A lysine on an exposed strand marks this site on a Streptomycetaceae acyl-CoA thioesterase, offering a binder both its charged side chain and its backbone. The binder is a 91-residue miniprotein. Every structure and binding effect described here is computed, not measured.

Target sequence: MVDATASSLVFDSVDYGVLIPLDVYFDDLDPYGMLHNGRYTVMAERAFNTYAFSLGFGGSEVAVPTYYVVKAVAIVFDLPLIGNGEIAVHLWTERIGRTSATTGFRVCSRDGSSTYAHGTRTIVNVSGETMRPTEWSEEHRAGFDRIQGPEA

Starting binder: GLSAEEKRERLEEIAERLEELREEVEEEEEEEGSDELEDILDLIRILARIIREAIDGKAKGFEIEVIYVDESPPFEEFLEIAEELQEVVNQ

Structure prediction before any mutation:
Amino acid sequence: MVDATASSLVFDSVDYGVLIPLDVYFDDLDPYGMLHNGRYTVMAERAFNTYAFSLGFGGSEVAVPTYYVVKAVAIVFDLPLIGNGEIAVHLWTERIGRTSATTGFRVCSRDGSSTYAHGTRTIVNVSGETMRPTEWSEEHRAGFDRIQGPEA
Amino acid sequence: GLSAEEKRERLEEIAERLEELREEVEEEEEEEGSDELEDILDLIRILARIIREAIDGKAKGFEIEVIYVDESPPFEEFLEIAEELQEVVNQ
Repeated sequence: MVDATASSLVFDSVDYGVLIPLDVYFDDLDPYGMLHNGRYTVMAERAFNTYAFSLGFGGSEVAVPTYYVVKAVAIVFDLPLIGNGEIAVHLWTERIGRTSATTGFRVCSRDGSSTYAHGTRTIVNVSGETMRPTEWSEEHRAGFDRIQGPEA
Repeated sequence: GLSAEEKRERLEEIAERLEELREEVEEEEEEEGSDELEDILDLIRILARIIREAIDGKAKGFEIEVIYVDESPPFEEFLEIAEELQEVVNQ
């Protein structure tokens, strides 16, 4: 897996949040050349982890030990994504609770002009030792604040 | 399936049911300050937005997957509402 995270975060192309370029690979597609519905959530996860890794949270090496579990994912399908190639995920923070957080996402064209799917992903911060919910650190909160979306 | 008018009426009924749940959970959350209730309120907010998109004719399909499994009456009611919404939107 190639990490191009620092050079890939695009803040100036969106009014809020961040735009994260990603690739759709041939094996992500169904026989009709469209992205499988289950792969949209994978794109959202990759974008979130790309952003988190850019801040030093987790990754292939332990920089700052951070563990989370996914509590819920909601996704609305807008337009079919056809063909492999470069796309983007528009990522922002919708809510930060004491131990949970919800990010919004938009799977979109590389320049952000066309939306293929949009939704939310709710995660819970957990202790790596106990796997129980634990409060977000100040550093975690700063990361969510940096990509704060519009008010609900 | 349902006619466009019948679908809209069903969506409005679902929205009203969800708002009643939101009010009950919000009142309980104000008393307890529970993380679990805050998460349920967030799920309710998310579902309410999907309902509005569906009423506006903009949600052609959706999926929601909730992995959190602490059973509680408010969460069980949320799931019932979400299942009903999914049947109306995804037909």

The binder's first strand and the loop after it pair with the target's backbone from Lys71 to Phe77. Its second helix lies alongside, with Asp35, Asp39 and Asp42 facing the target's basic Arg98, Lys71 and Arg95. Each step edits the parent, meaning the best design so far.

## Step 1: K60T/F62Q

Benchmarked against the parent, K60T/F62Q ranks lower for predicted binding. Binder Thr60 gains hydrogen bonding to the backbone of target Phe77, and Gln62 still meets target Val76. A polar amide probably covers that valine less well than a phenyl ring, though the edits are not separated. Neither is kept.

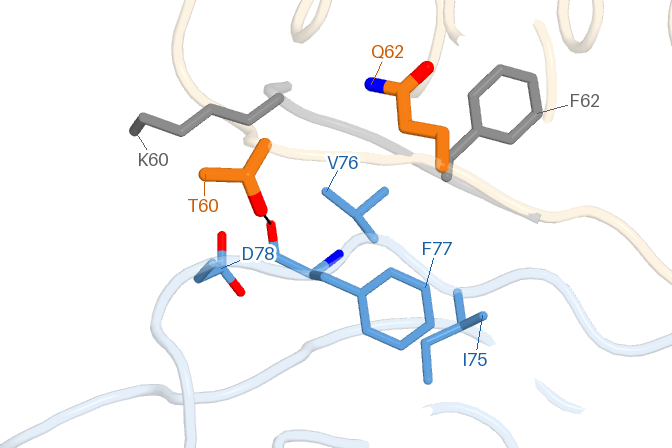
F62Q and K60T beside target Ile75, Val76, Phe77 and Asp78, with old side chains gray, new ones orange and target residues blue. Each close-up shows one of several predicted models, with close polar atoms joined by dashes; a bond that most other predictions lack is treated as absent in the text.

## Step 2: K60R/E65L

If K60R/E65L is made, binding is likely to be comparable. Binder Arg60 reaches target Val76 and forms a salt bridge with Asp78, for no net gain. Leu65 keeps the binder's backbone bond to target Val73, suggesting that the glutamate side chain is dispensable. The parent stays.

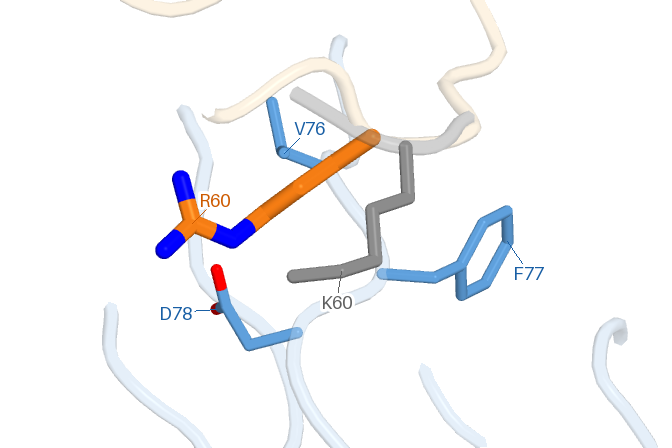
K60R near target Val76, Phe77 and Asp78.

## Step 3: D35P/E65P

D35P/E65P makes the design bind far worse in the prediction. Binder Pro35 gives up the salt bridge to target Arg98. Pro65, lacking an amide hydrogen, loses the backbone bond to target Val73, and binder Ile67 loses its own to target Lys71. Lost charge and broken pairing may both contribute, and both edits are dropped.

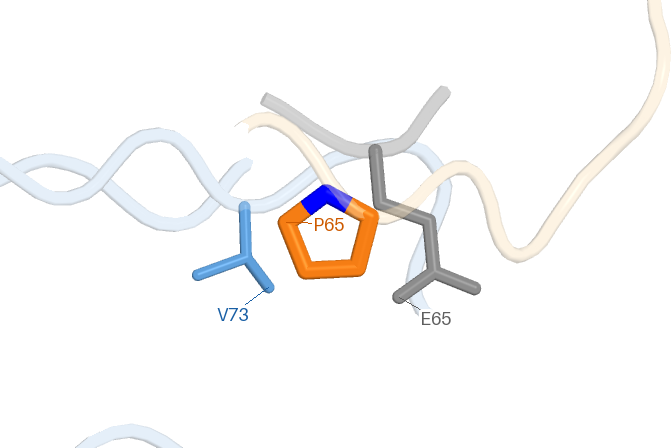
E65P opposite target Val73.

## Step 4: D35L/D42N/F62E

Introduced into this binder, D35L/D42N/F62E is a large predicted setback. The helix loses its salt bridges from positions 35 and 42 to target Arg98 and Arg95, while binder Glu62 leaves target Val76. The binder shifts, giving up backbone bonds to target Val73 and Ile75 and making a new one to Phe77. The parent is unchanged.

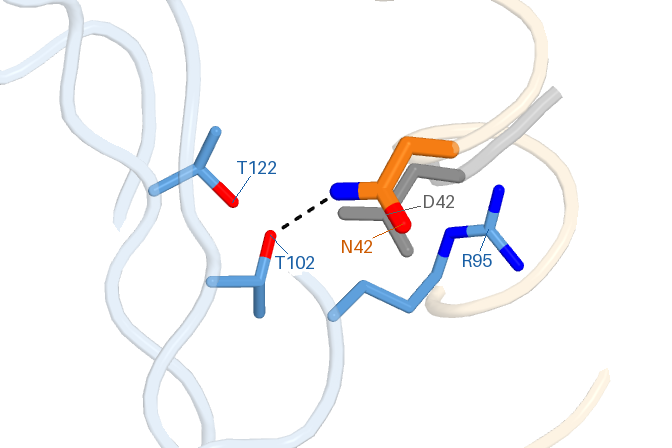
D42N among target Arg95, Thr102 and Thr122.

## Step 5: D35L/G61I/F62Y

Against the parent, D35L/G61I/F62Y ranks lower for modelled binding and is set aside. Binder Ile61 adds side-chain contact with target Phe77, and Tyr62 stays on target Val76. Leu35 touches target Arg98 but cannot pair with its charge, which is a plausible cost, though not an isolated one.

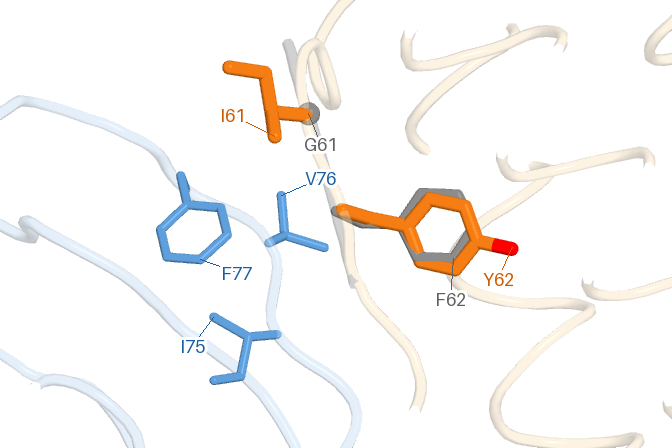
G61I and F62Y along target Ile75, Val76 and Phe77.

## Step 6: G61F/E65W/V66D

With G61F/E65W/V66D, binding is expected to be far poorer. The binder strand slips by two residues: Phe61 bonds to target Ile75 instead of Phe77, and Trp65 to target Lys71 instead of Val73. Binder Asp66 only grazes that lysine. The bulky rings, or aspartate's poor fit to strands, may disfavor the original register. Nothing carries forward.

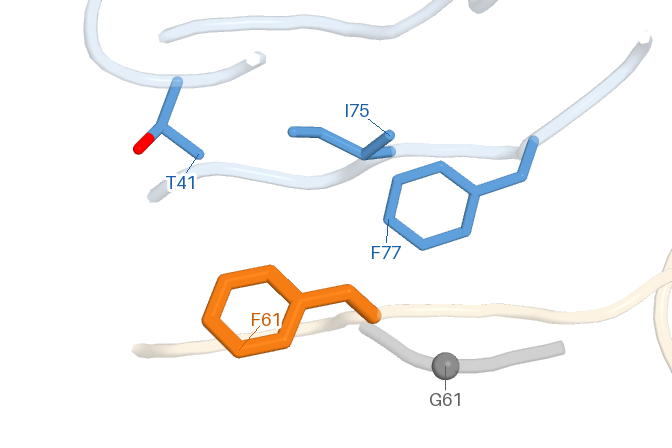
G61F with target Thr41, Ile75 and Phe77, the old binder overlaid on the new pose.

## Step 7: E53K/E65Q

E53K/E65Q makes no clear difference to predicted binding. Binder Lys53 abandons the glutamate's hydrogen bond and packing with target His118, so these appear to be worth little. Gln65, like leucine earlier, preserves the backbone bond to target Val73. The starting design remains the parent.

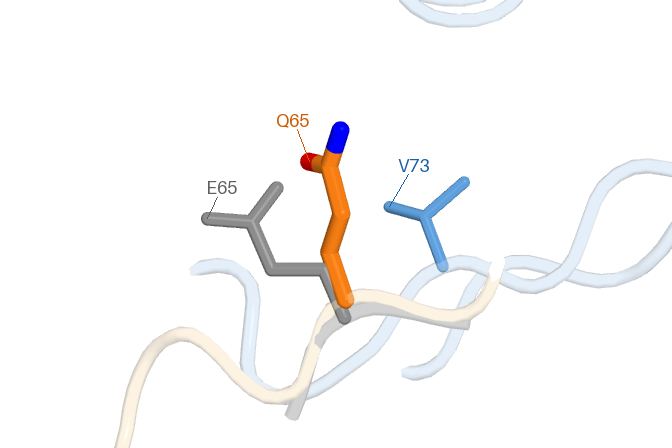
E65Q opposite target Val73.

## Step 8: R49D/I50N/I64N

R49D/I50N/I64N is a major setback for computed binding and is discarded. The variant cannot be placed reliably, so its contacts are unknown. In the parent, Arg49 pairs with target Glu94, while Ile50 and Ile64 cover target Val76 and Ala74. Reversing that charge and making the cover polar would plausibly undermine both kinds of contact.

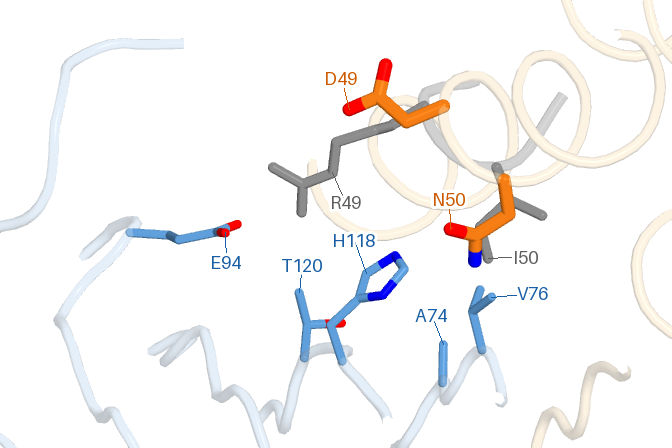
I50N and R49D with target Ala74, Val76, Glu94, His118 and Thr120.

## Step 9: I50V/E53L

Compared with the parent, I50V/E53L ranks higher for predicted binding. Both new side chains only brush target Val76, and Leu53 gives up the hydrogen bond to target His118. Binder Arg49 now engages that histidine, Lys60 gains a backbone bond to target Phe77, and Phe62 comes off target Val76. The benefit may be indirect, since the edited positions' own contacts do not explain it. This variant becomes the parent.

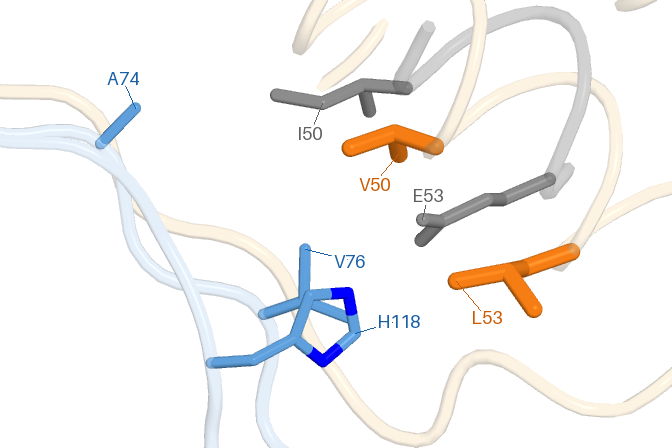
E53L and I50V facing target Ala74, Val76 and His118.

## Step 10: D42E/I64F/I67G

If D42E/I64F/I67G is made, binding is likely to be better. Binder Phe64 spans target Ala72 as well as Ala74, whose small side chains presumably leave room for a ring. Gly67 loses contact with target Val70 but keeps the backbone bond to Lys71.

Binder Glu42 stays against target Arg95 and hydrogen bonded to Thr102, although it loses the salt bridge and approaches the like charge of target Glu94. Binder Arg45 and Arg49 now pair with Glu94, perhaps compensating, and Asp35 trades hydrogen bonds to target Arg98 and Thr99 for a salt bridge with Arg98. No single edit can claim the gain, and all three carry forward.

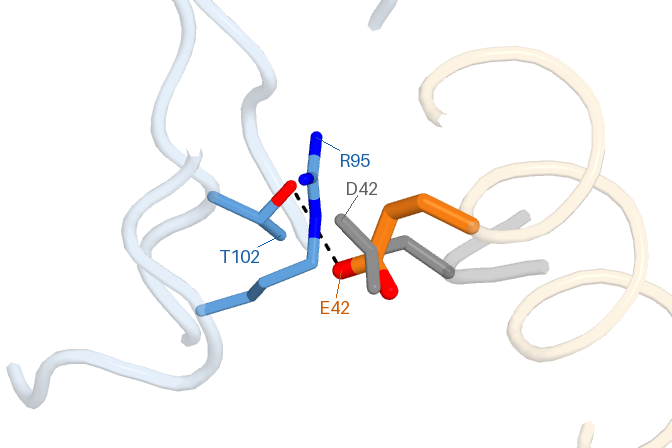
D42E beside target Arg95 and Thr102.

## Step 11: E42N/R49P

E42N/R49P makes the new parent bind far worse in the model and is not kept. Binder Asn42 still meets target Arg95 and Thr102, but without a negative charge. Pro49 loses the salt bridge to target Glu94 and probably distorts the binder's helix as well.

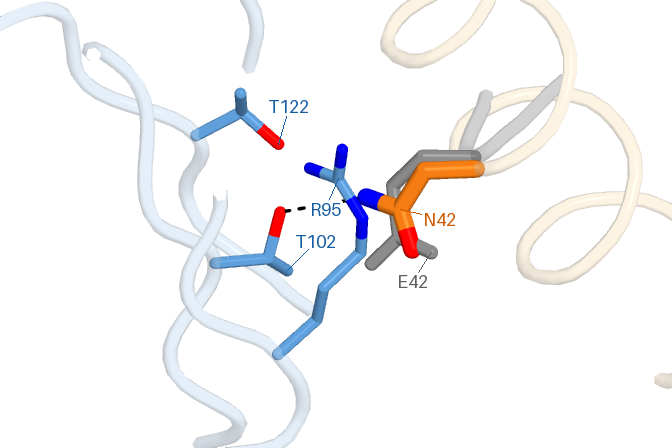
E42N among target Arg95, Thr102 and Thr122.

## Step 12: L53E/E71D/E83R

Introduced together, L53E/E71D/E83R is neutral for predicted binding. Binder Glu53 recovers its hydrogen bond to target His118, again with little apparent value. Binder positions 71 and 83 have no lasting contact with the target before or after. The parent stays.

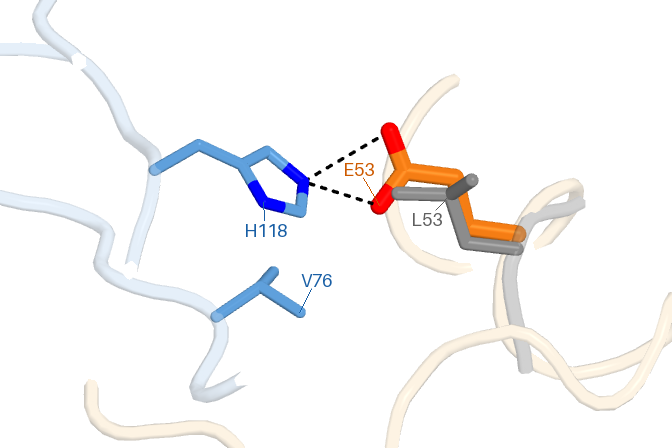
L53E near target Val76 and His118.

## Step 13: G33P/E83R

Benchmarked against the parent, G33P/E83R ranks about equally for computed binding. Binder position 33 lies in a loop and 83 in the third helix, both off the interface, which probably explains the tolerance. Neither edit is adopted.

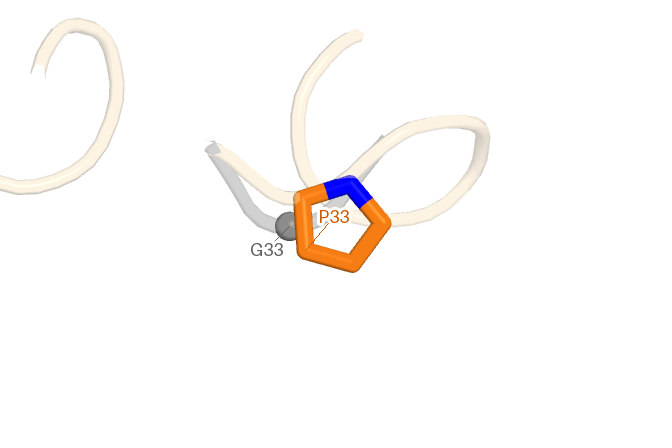
G33P, with no target residue near enough to draw.

## Step 14: L53E/G67E/V69A

With L53E/G67E/V69A, binding is expected to be comparable. Binder Glu53 returns to target His118, and Glu67 touches target Val70 while retaining the backbone bond to Lys71. Binder Ala69, like the valine before it, makes no steady contact. The added contacts bring no net advantage, so the parent stands.

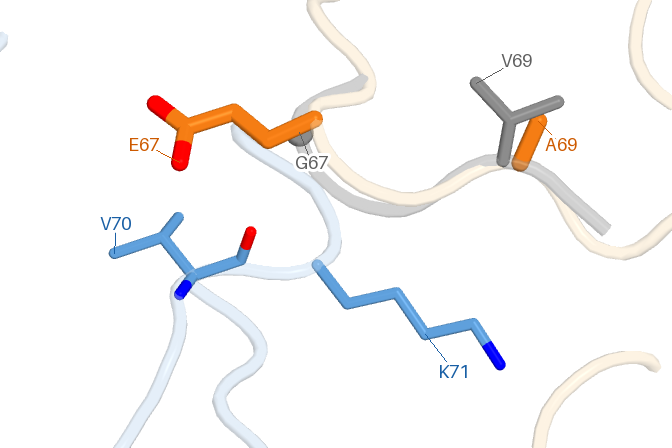
G67E and V69A near target Val70 and Lys71.

## Step 15: D35W/E36W/V50I

D35W/E36W/V50I makes predicted binding far worse. Binder Trp35 lies against target Arg98 and Thr99 but forfeits the salt bridge, while Trp36 finds no stable partner. Ile50 meets target Val76, as valine does in this parent. Losing Asp35 is again a suspect, although the other edits may share the blame. All are dropped.

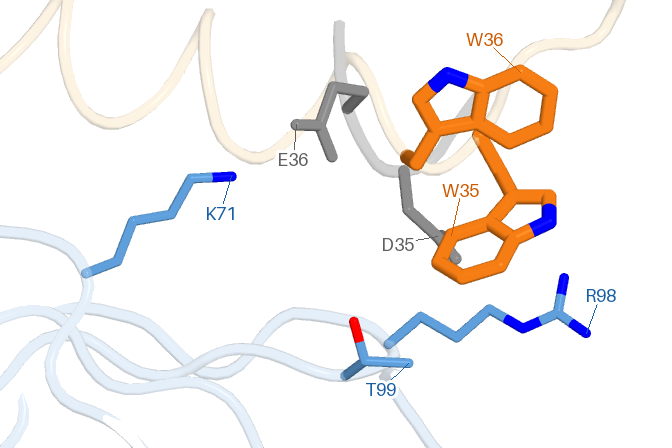
D35W and E36W with target Lys71, Arg98 and Thr99.

## Step 16: E63W/F64Y/G67D

In this binder, E63W/F64Y/G67D is a setback for modelled binding. Binder Trp63 adds packing against target Asn37 and Ile75, and Tyr64 against target Val73. Asp67 reaches target Val70 but loses the backbone bond to Lys71. That loss, or burial of the tyrosine hydroxyl, may outweigh the extra packing. The parent is retained.

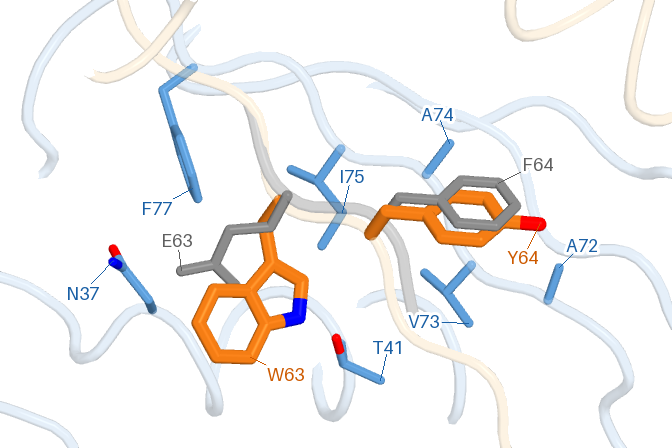
E63W and F64Y with target Asn37, Thr41, Ala72 to Ile75, and Phe77.

## Step 17: L53E/Y68W

Set against the parent, L53E/Y68W ranks about level for predicted binding. Binder Glu53 regains target His118, while Trp68 skims target Val70 instead of resting on Lys71 as tyrosine does. Since L53E also appears in other neutral variants, the ring swap probably costs little. Neither edit is kept.

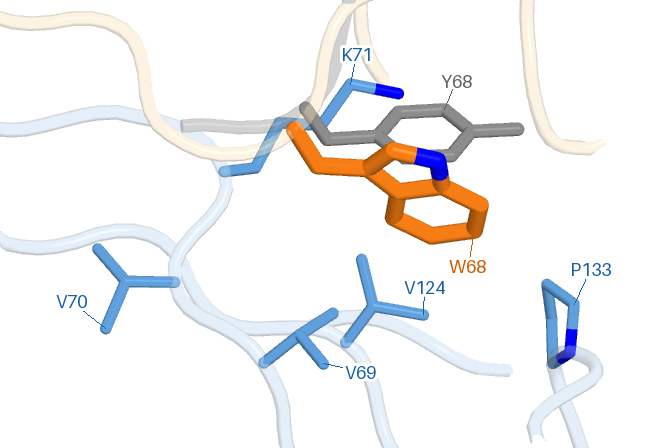
Y68W near target Val69, Val70, Lys71, Val124 and Pro133.

## The best design and what the target wants

The best design comes from step 10. It carries D42E/I50V/E53L/I64F/I67G and ranks far above the start for predicted binding, with a confidently modelled interface.

Final binder: GLSAEEKRERLEEIAERLEELREEVEEEEEEEGSDELEDILELIRILARVIRLAIDGKAKGFEFEVGYVDESPPFEEFLEIAEELQEVVNQ

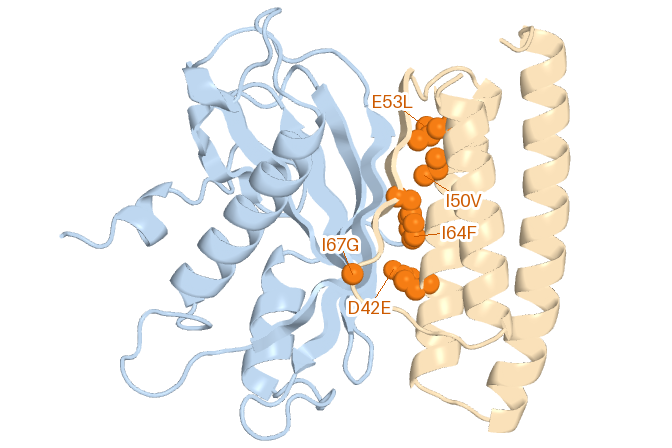
The final complex, with the target pale blue, the binder pale orange and side chains that differ from the start as orange spheres.

The predictions favor a binder that extends the target's sheet, with the backbone at positions 61, 63, 65 and 67 bonded to target Phe77, Ile75, Val73 and Lys71. Side chains can vary where this pairing survives: position 65 accepts glutamate, leucine or glutamine, and 67 glycine or glutamate. Over target Ala72, Ala74, Val76 and Thr120, the favored cover is nonpolar, supplied by binder Leu43, Ile46, Val50, Phe62 and Phe64.

Along the helix, they favor complementary charge: acids at binder positions 35, 39 and 42 toward target Arg98, Lys71 and Arg95, and arginines at 45 and 49 toward target Glu94. Polar contacts from binder position 53 to target His118, or from 60 to target Asp78, appear optional.

They disfavor replacing binder Asp35 with a nonpolar residue, asparagine at 42, more polar side chains at 50, 62 or 64, proline in the contacting helix or strand, and large aromatic rings at 61, 63 or 65. Each of these appears only alongside other edits, so they are patterns to test individually.